# A nanobody against a 2Fe-2S ferredoxin domain

The target is a 2Fe-2S ferredoxin-type domain-containing protein from Actinomycetota. Its site combines an acidic helical stretch, which also bears hydrophobic side chains, with a neighbouring cysteine-rich loop.

Target sequence: MPDVTYVLADGRELTIDVPCGQSIMDGSVRNNLPGIVAECGGSCSCATCHVYLEESFRDRFDEITDEERDLLEFADGAQPNSRLSCQLIVSQETDGARVVVPMS

The binder is a 122-residue nanobody, numbered sequentially rather than by an antibody scheme.

Starting design: QVQLVETGGGLVQAGGSLRLSCAASGNDFIILLRGWYRQAPGKQRELVAAINIGGRTKYADSVQGRFTISRDNAKNAVYLQMNSLTPEDTAVYFCNAIIQWLYPGSRPKRYWGQGTQVTVSS

Folding the sequences together gives this model.
């Protein structure tokens, strides 16, 4: 089962098993991680879905779409490695992926 | 399905104003981003203004201070108030929405209206 490491705003790192076919956001919701799901209610549009994907894993996930890119332009702290965690689908190729939760 | 219907385009003299409206019809989705793009002859389509689900707005530099995007969630509508129009604002204006369908596994998808012509005469 693939692992995902979430680097939280307070500096803690949590490594969580996320089944193939689920999103990085699903892993955070299932485990009640702070800072990712508190405001979204399942929507992909708010800052709590916003994560920074470590560059070494960019090609292990589906490429960012123009729709996602446009949504991220409204996120505070958006950077070239910004992604919406609901769009990052876990697979065997994504094992060990790291995401950083943006500071509010 | 979802349908985007624009109204409010037309011909106006320079210095004038127009208000564009776009209504989204349909159910079982959330609109994540709404906005307006425009395309003048021989030019690429460009963002004019957008408003996201949280109410944050963005504007192209060329329209900042002259155009205002707003929304009415009860009517599922977005508006573009265009003031101090110049001939350079002449273009086809397209309503645009990025929509999240409420099915499991759906992904945000962009939809376009058919466009409405805005012509600003000198």
């Amino acid at each position: 089962m693939p692992d995902v490491t979430y680097v939280l705003a307070d500096g803690r790192e949590l490594t969580i098993d996320v089944p193939c076919g689920q999103s990085i956001m699903d892993g955070s919701v299932r485990n009640n991680l702070p800072g990712i799901v508190a405001e979204c209610g399942g929507s992909c549009s708010c800052a709590t879905c916003h994560v920074y994907l470590e560059e070494s894993f960019r090609d292990r996930f589906d490429e960012i779409t123009d729709e996602e890119r446009d949504l991220l332009e409204f996120a505070d702290g958006a950077q070239p490695n910004s992604r919406l965690s609901c769009q990052l689908i876990v697979s065997q190729e994504t094992d060990g992926a790291r995401v950083v939760v943006p500071m509010s | 399905q979802v349908q985007l219907v624009e109204t409010g385009g037309g011909l106006v003299q320079a210095g004038g104003s127009l208000r564009l409206s776009c209504a989204a019809s349909g159910n079982d989705f959330i609109i994540l981003l709404r906005g307006w793009y425009r395309q003048a002859p021989g030019k690429q389509r460009e963002l004019v203004a957008a408003i996201n689900i949280g109410g944050r707005t963005k504007y192209a530099d060329s329209v900042q201070g002259r155009f205002t995007i707003s929304r009415d969630n009860a009517k599922n509508a977005v508006y573009l108030q265009m003031n101090s129009l110049t001939p350079e604002d002449t273009a086809v204006y397209f309503c645009n929405a990025i929509i999240q369908w409420l099915y499991p596994g759906s992904r945000p998808k962009r939809y376009w209206g058919q466009g409405t012509q805005v012509t600003v005469s000198s």

All structures and effects of replacements here are computed, not measured. At the start, the binder's CDR1 lies against target Ser45, Asp70, Leu71 and Phe74, CDR2 gathers around Phe74, and CDR3 meets Glu67, Asp70, Leu71 and Gln87. Each trial makes replacements in the running best binder and is compared with it.

## CDR2, CDR3 and the acidic helix

Trial 1. How does Asn52His/Arg107Pro/Pro108Leu affect recognition of the target?

Result: Predicted recognition improves, making this the running best. In CDR3, binder Leu108 keeps proline's contacts with target Leu71 and Gln87, adds Cys44, Glu67 and Glu68, and hydrogen-bonds to Gln87 through its backbone. Leucine offers both greater reach and the backbone NH that proline lacks. Binder Pro107 gives up arginine's hydrogen bond to Gln87, while His52 in CDR2 keeps target Phe74 and adds Cys46. Better packing is a plausible cause, though the credit cannot be divided.

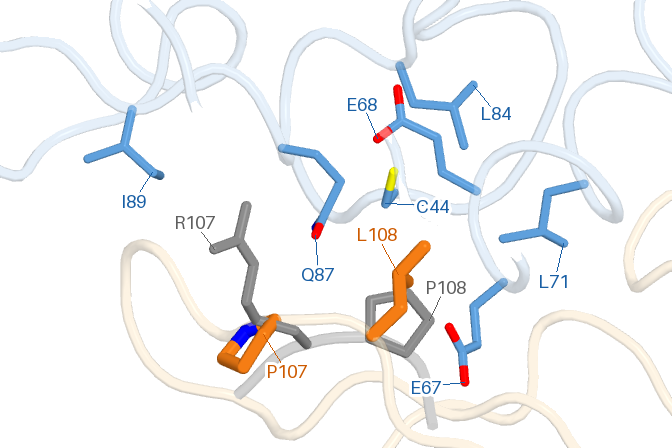
Pro108Leu and Arg107Pro near target Glu67, Leu71 and Gln87, with old side chains gray, new ones orange and target residues blue. Each close-up shows one of several predicted models, with close polar atoms joined by dashes; the text goes by what most predictions agree on, which may be fewer bonds.

Trial 2. What is the binding verdict on Arg56Leu/Ile98Lys/Leu108Asp?

Result: Unfavorable, with far weaker predicted binding. The binder finds no reliable placement, so only the old contacts can guide us. Leucine cannot reproduce the salt bridge from CDR2's Arg56 to target Asp76. In CDR3, two hydrophobic side chains become charged, and Asp108 would face target Glu67 and Glu68, probably repelling them.

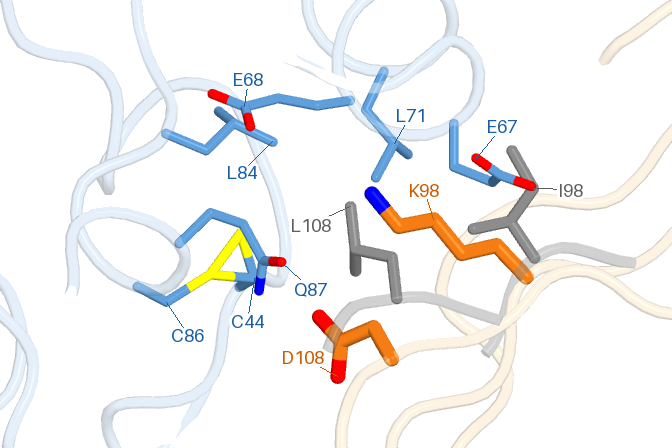
Leu108Asp and Ile98Lys laid onto the earlier pose, near target Glu67, Glu68 and Leu71.

Trial 3. Is Arg56Lys/Gln100Leu worth pursuing?

Result: Yes, it is predicted to bind better and becomes the running best. Binder Lys56 preserves arginine's contacts, including the salt bridge to target Asp76. In CDR3, Gln100 lay against target Ser43 and Cys44, hydrogen-bonding to the latter's backbone; Leu100 instead rests on Ala47 and Cys86. Binder Gly105 gains a backbone hydrogen bond to target Asp26. These nonpolar neighbours may suit leucine better than an amide.

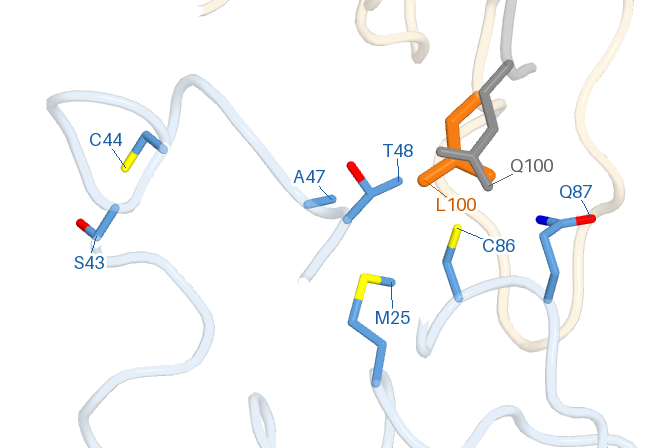
Gln100Leu beside target Ser43, Cys44, Ala47 and Cys86.

Trial 4. What does Pro107Glu/Leu108Asp do to recognition?

Result: Predicted recognition suffers greatly, and no dependable pose emerges. Binder Pro107 only grazed target Gln87, but Leu108 nestled among Glu67, Glu68, Leu71 and Gln87. Adding two carboxylates beside an acidic surface probably trades packing for repulsion.

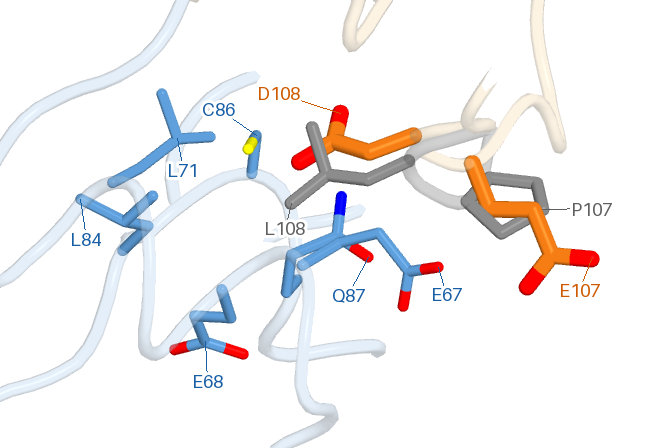
Leu108Asp and Pro107Glu laid onto the earlier pose, near target Glu67, Glu68 and Gln87.

## Around target Phe74 and Gln87

Trial 5. What is the verdict on His52Val/Ser106Leu?

Result: Unfavorable, with weaker modelled binding. Binder Val52 still meets target Phe74 and also reaches Cys46. In CDR3, Leu106 loses serine's backbone hydrogen bond to target Gln87, and the bond from binder Gly105 to target Asp26 disappears too. A bulky side chain may unsettle this turn.

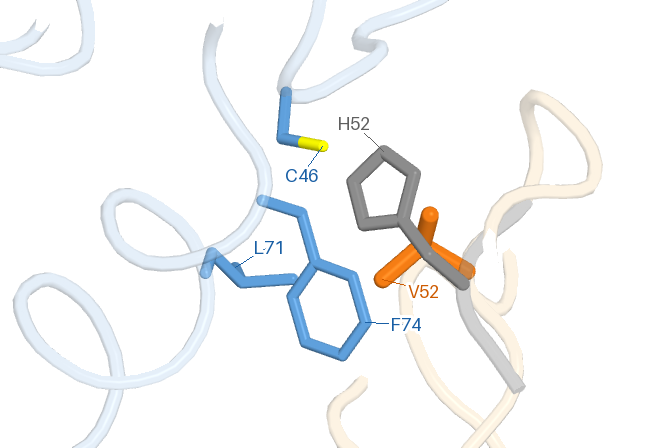
His52Val beside target Cys46, Leu71 and Phe74.

Trial 6. Does Lys56Ser/Leu100Gln merit pursuing?

Result: No, it is expected to bind worse. Binder Ser56 still touches target Phe74 but loses the hydrogen bond to its backbone and the salt bridge to Asp76. Binder Gln100 merely brushes target Ser43, Cys86 and Gln87, replacing leucine's firmer hold on Ala47 and Cys86. Either loss could be responsible.

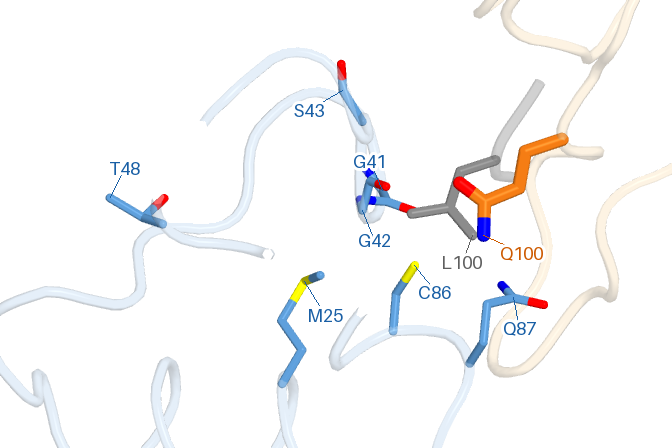
Leu100Gln near target Ser43, Cys86 and Gln87.

## CDR1 and the length of CDR3

Trial 7. How does recognition respond to Ile30Thr/Ile98Val/Arg110Gly?

Result: It declines in the prediction. In CDR1, Thr30 lets go of target Ser45. In CDR3, the shorter Val98 keeps target Glu67 but misses Leu71, and Gly110 forfeits arginine's salt bridges to Glu67 and Asp70. Binder Leu33 gains contacts with target Asp70 and Leu71, apparently too little to compensate.

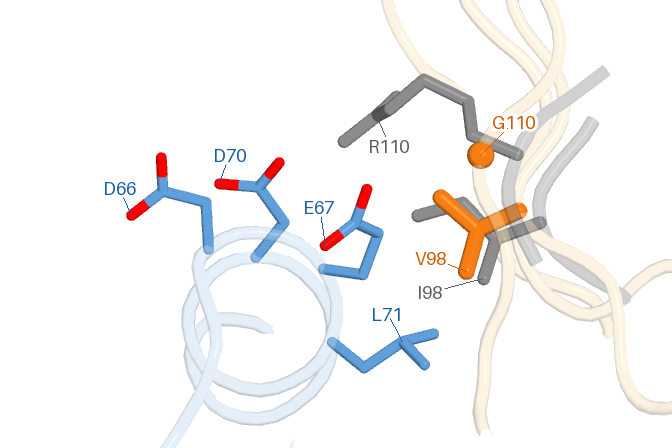
Ile98Val and Arg110Gly near target Glu67, Asp70 and Leu71.

Trial 8. What is the binding verdict on Ile30Leu/Pro107Ile?

Result: Unfavorable, as predicted binding weakens. Binder Leu30 only skims target Ser43 and Ser45, where isoleucine sat against Ser45, and Ile107 loses proline's faint touch on Gln87. Binder Gly105 and Leu108 also lose their backbone hydrogen bonds to the target. Proline may therefore help by shaping the loop.

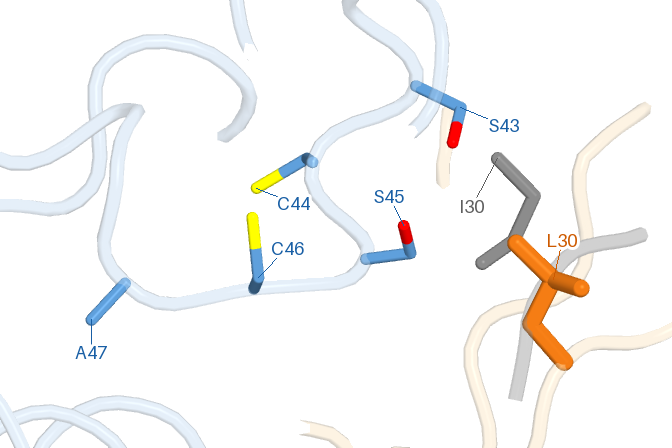
Ile30Leu beside target Ser43, Cys44 and Ser45.

Trial 9. Is Ile98Lys/Ser106Leu worth taking further?

Result: No, it is predicted to bind far worse, with no trustworthy pose. Binder Ile98 had covered target Glu67 and Leu71, and Ser106 had a backbone hydrogen bond to Gln87. Ser106Leu was also present in the smaller decline of trial 5, which casts suspicion on placing lysine's charge beside target Leu71.

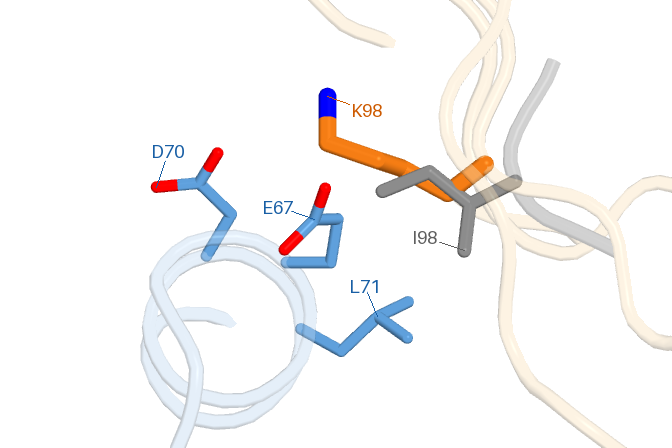
Ile98Lys near target Glu67, Asp70 and Leu71.

Trial 10. What effect does Ile99Thr/Trp101Pro/Ser106Ala have on recognition?

Result: Predicted recognition improves, and this becomes the running best. Binder positions 99 and 101, both in CDR3, make no lasting target contact before or after. Ala106 retains the backbone hydrogen bond to target Gln87, and binder Leu33 gains Leu71. The contacts explain little here; a more favorable loop shape is one possibility.

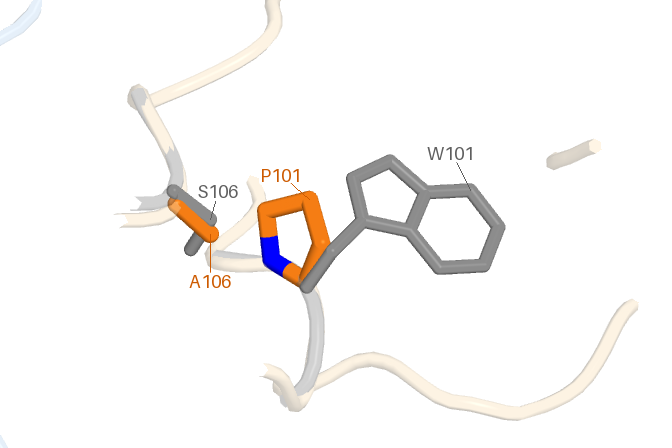
Ser106Ala and Trp101Pro, with no target residue close enough to be drawn.

## Around target Leu71

Trial 11. What is the verdict on His52Phe/Thr57Asn/Leu108Ser?

Result: Unfavorable, with much weaker computed binding and no reliable placement. In CDR2, His52 had rested on target Phe74, which Thr57 only grazed. Serine at binder position 108 is probably too small and polar to replace leucine against target Leu71 and its neighbours, though the CDR2 replacements may contribute.

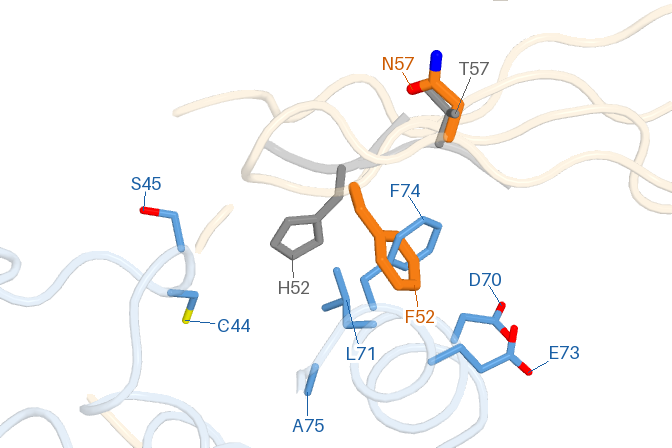
His52Phe and Thr57Asn laid onto the earlier pose, near target Leu71, Glu73 and Phe74.

Trial 12. Is Leu33Ile/Leu108Ile worth pursuing?

Result: No, it is modelled to bind far worse. In CDR1, Ile33 loses leucine's contacts with target Leu71 and Phe74. Binder Ile108 keeps its neighbours but loses the backbone hydrogen bond to target Gln87. The pose shifts, and CDR3 loses contacts with target Gln22, Asp26 and Cys86. Isoleucine branches closer to the backbone than leucine, so shape seems to matter as well as hydrophobicity.

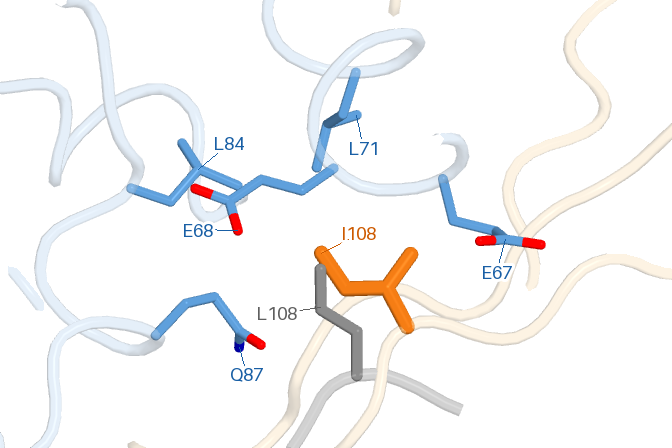
Leu108Ile among target Glu67, Glu68, Leu71 and Gln87.

Trial 13. How does Lys58Arg/Ile98Val/Pro107His change recognition?

Result: Predicted recognition falls sharply. In CDR2, Arg58 keeps lysine's salt bridge to target Glu73 but leaves Phe74. Binder Val98 again misses target Leu71, and His107 touches Gln87 and Ile89 only lightly. Both hydrophobic target residues lose a partner, though these modest changes do not fully explain so large a drop.

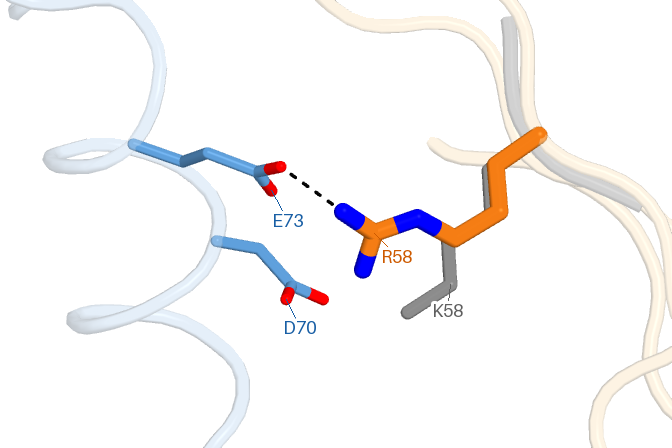
Lys58Arg near target Asp70 and Glu73, with the old binder laid onto the new pose.

Trial 14. What is the binding verdict on Leu32Val/Ile98Thr/Leu108Ile?

Result: Unfavorable, with far weaker binding expected. In CDR1, Val32 keeps target Leu71 and exchanges Cys44 for Ser45 and Cys46. Binder Thr98 retains target Leu71 but loses Glu67. As in trial 12, Ile108 lacks the backbone hydrogen bond to target Gln87, and CDR3 loses Gln22 and Asp26. The repetition suggests that isoleucine at 108 disturbs the loop.

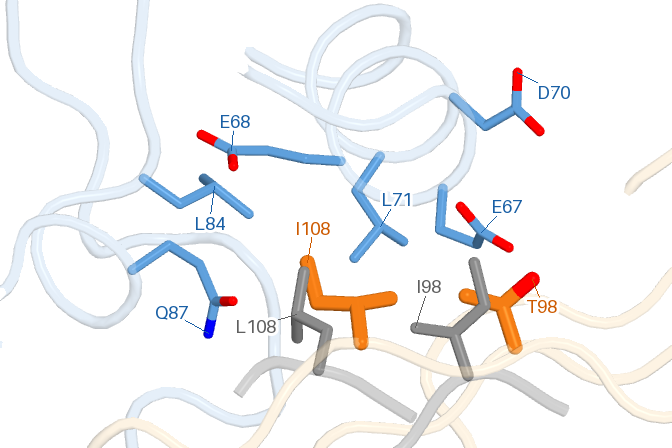
Leu108Ile and Ile98Thr near target Glu67, Leu71 and Gln87.

Trial 15. Does Leu32Pro/Leu33Met/Ile98Lys deserve pursuing?

Result: No, it is predicted to bind much worse. Binder Pro32 keeps target Leu71 and swaps Cys44 for Thr48, while Met33 retains Leu71 and Phe74 and adds Asp70. Binder Lys98 forms a salt bridge with target Asp70 but abandons Leu71. The new charge pair may not repay the lost packing, and proline may also distort CDR1.

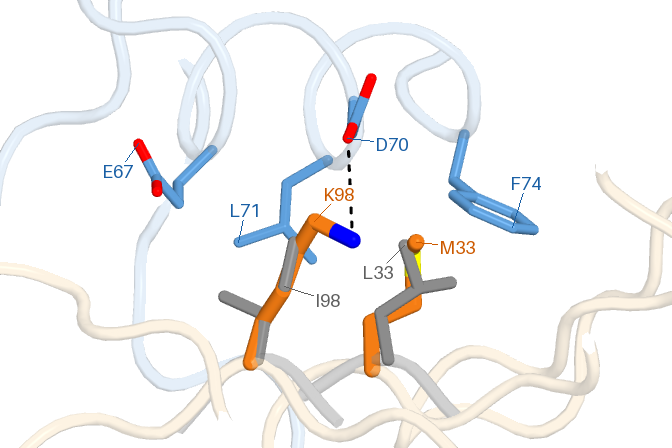
Leu33Met and Ile98Lys near target Asp70, Leu71 and Phe74.

Trial 16. What does Leu32Ile/Thr57Ser mean for recognition?

Result: Predicted recognition looks essentially the same, so the running best stays. Binder Ile32 holds target Leu71 but drops Cys44, and Ser57 grazes Phe74 just as threonine did. Binder Lys58 loses its salt bridge to target Glu73, suggesting that neither lost contact is essential.

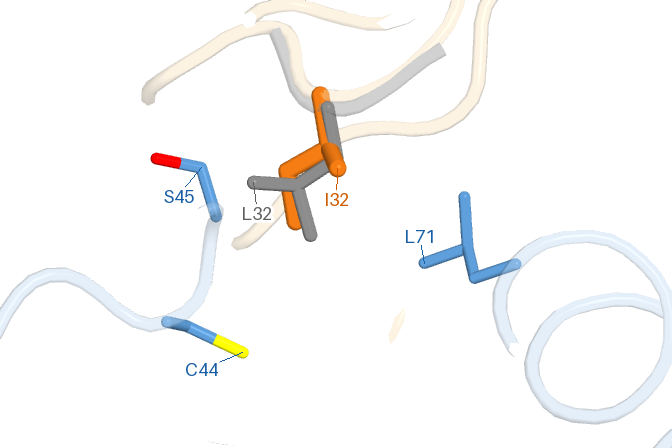
Leu32Ile beside target Cys44, Ser45 and Leu71.

## The cysteine-rich loop and the CDR2 edge

Trial 17. What is the verdict on His52Asn/Leu100Gln/Ala106Ser?

Result: Unfavorable, with weaker predicted binding when these three starting residues return. Binder Asn52 still meets target Phe74, and Ser106 keeps the backbone hydrogen bond to Gln87. Binder Gln100, however, only brushes target Cys44 and Cys86, where leucine sat firmly, and binder Pro104 leaves target Gln22. Together with trials 3 and 6, this points toward leucine at 100.

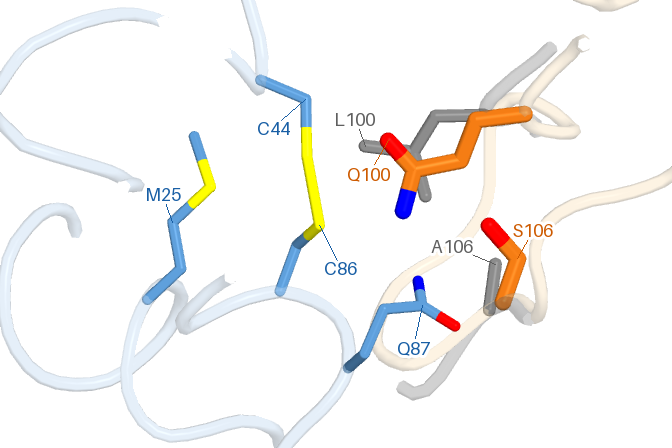
Leu100Gln and Ala106Ser with target Cys44, Cys86 and Gln87.

Trial 18. Is Lys56Asn/Lys58Phe/Pro107His worth pursuing?

Result: No, it is computed to bind worse. Binder Asn56 stays on target Phe74 but loses the salt bridge to Asp76. Binder Phe58 loses the bridge to target Glu73 and hardly meets Phe74, while His107 makes only glancing contacts. Removing two positive charges from this acidic edge is a plausible cause.

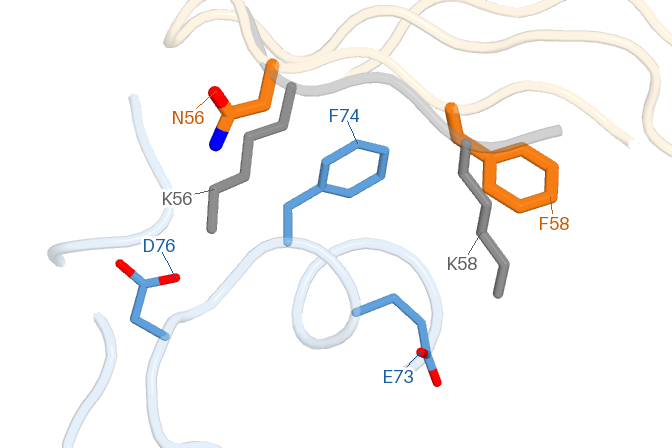
Lys56Asn and Lys58Phe near target Glu73, Phe74 and Asp76.

## What this target wants

The overall best is the design from trial 10, carrying Asn52His/Arg56Lys/Ile99Thr/Gln100Leu/Trp101Pro/Ser106Ala/Arg107Pro/Pro108Leu. Its interface is confidently modelled, and it is predicted to bind far better than the start.

Final design: QVQLVETGGGLVQAGGSLRLSCAASGNDFIILLRGWYRQAPGKQRELVAAIHIGGKTKYADSVQGRFTISRDNAKNAVYLQMNSLTPEDTAVYFCNAITLPLYPGAPLKRYWGQGTQVTVSS

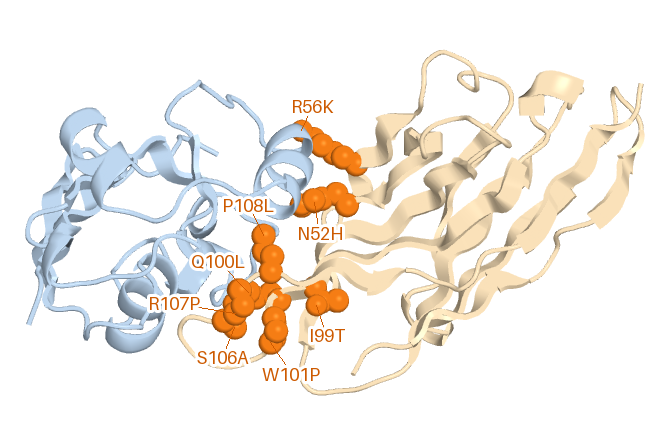
The whole final complex, with the target pale blue, the binder pale orange and side chains that differ from the start as orange spheres.

The predictions favor hydrophobic packing around target Leu71, supplied by binder Leu32, Leu33, Ile98 and Leu108, with isoleucine apparently tolerated at 32. They also favor binder Leu100 against target Cys44 and Cys86, and His52 against Phe74. Positive side chains suit the acidic rim: binder Lys56 pairs with target Asp76, Arg110 with Glu67 and Asp70, and Lys58, perhaps less critically, with Glu73. A compact Gly105, Ala106 and Pro107 stretch in the binder accompanies backbone hydrogen bonds to target Asp26 and Gln87.

Since replacements always came in groups, the cautions are inferences. The predictions argue against aspartate, serine or isoleucine at binder position 108, lysine or shorter side chains at 98, glutamine at 100, bulk at 106, replacing Pro107, and removing the positive charges at 56 and 110.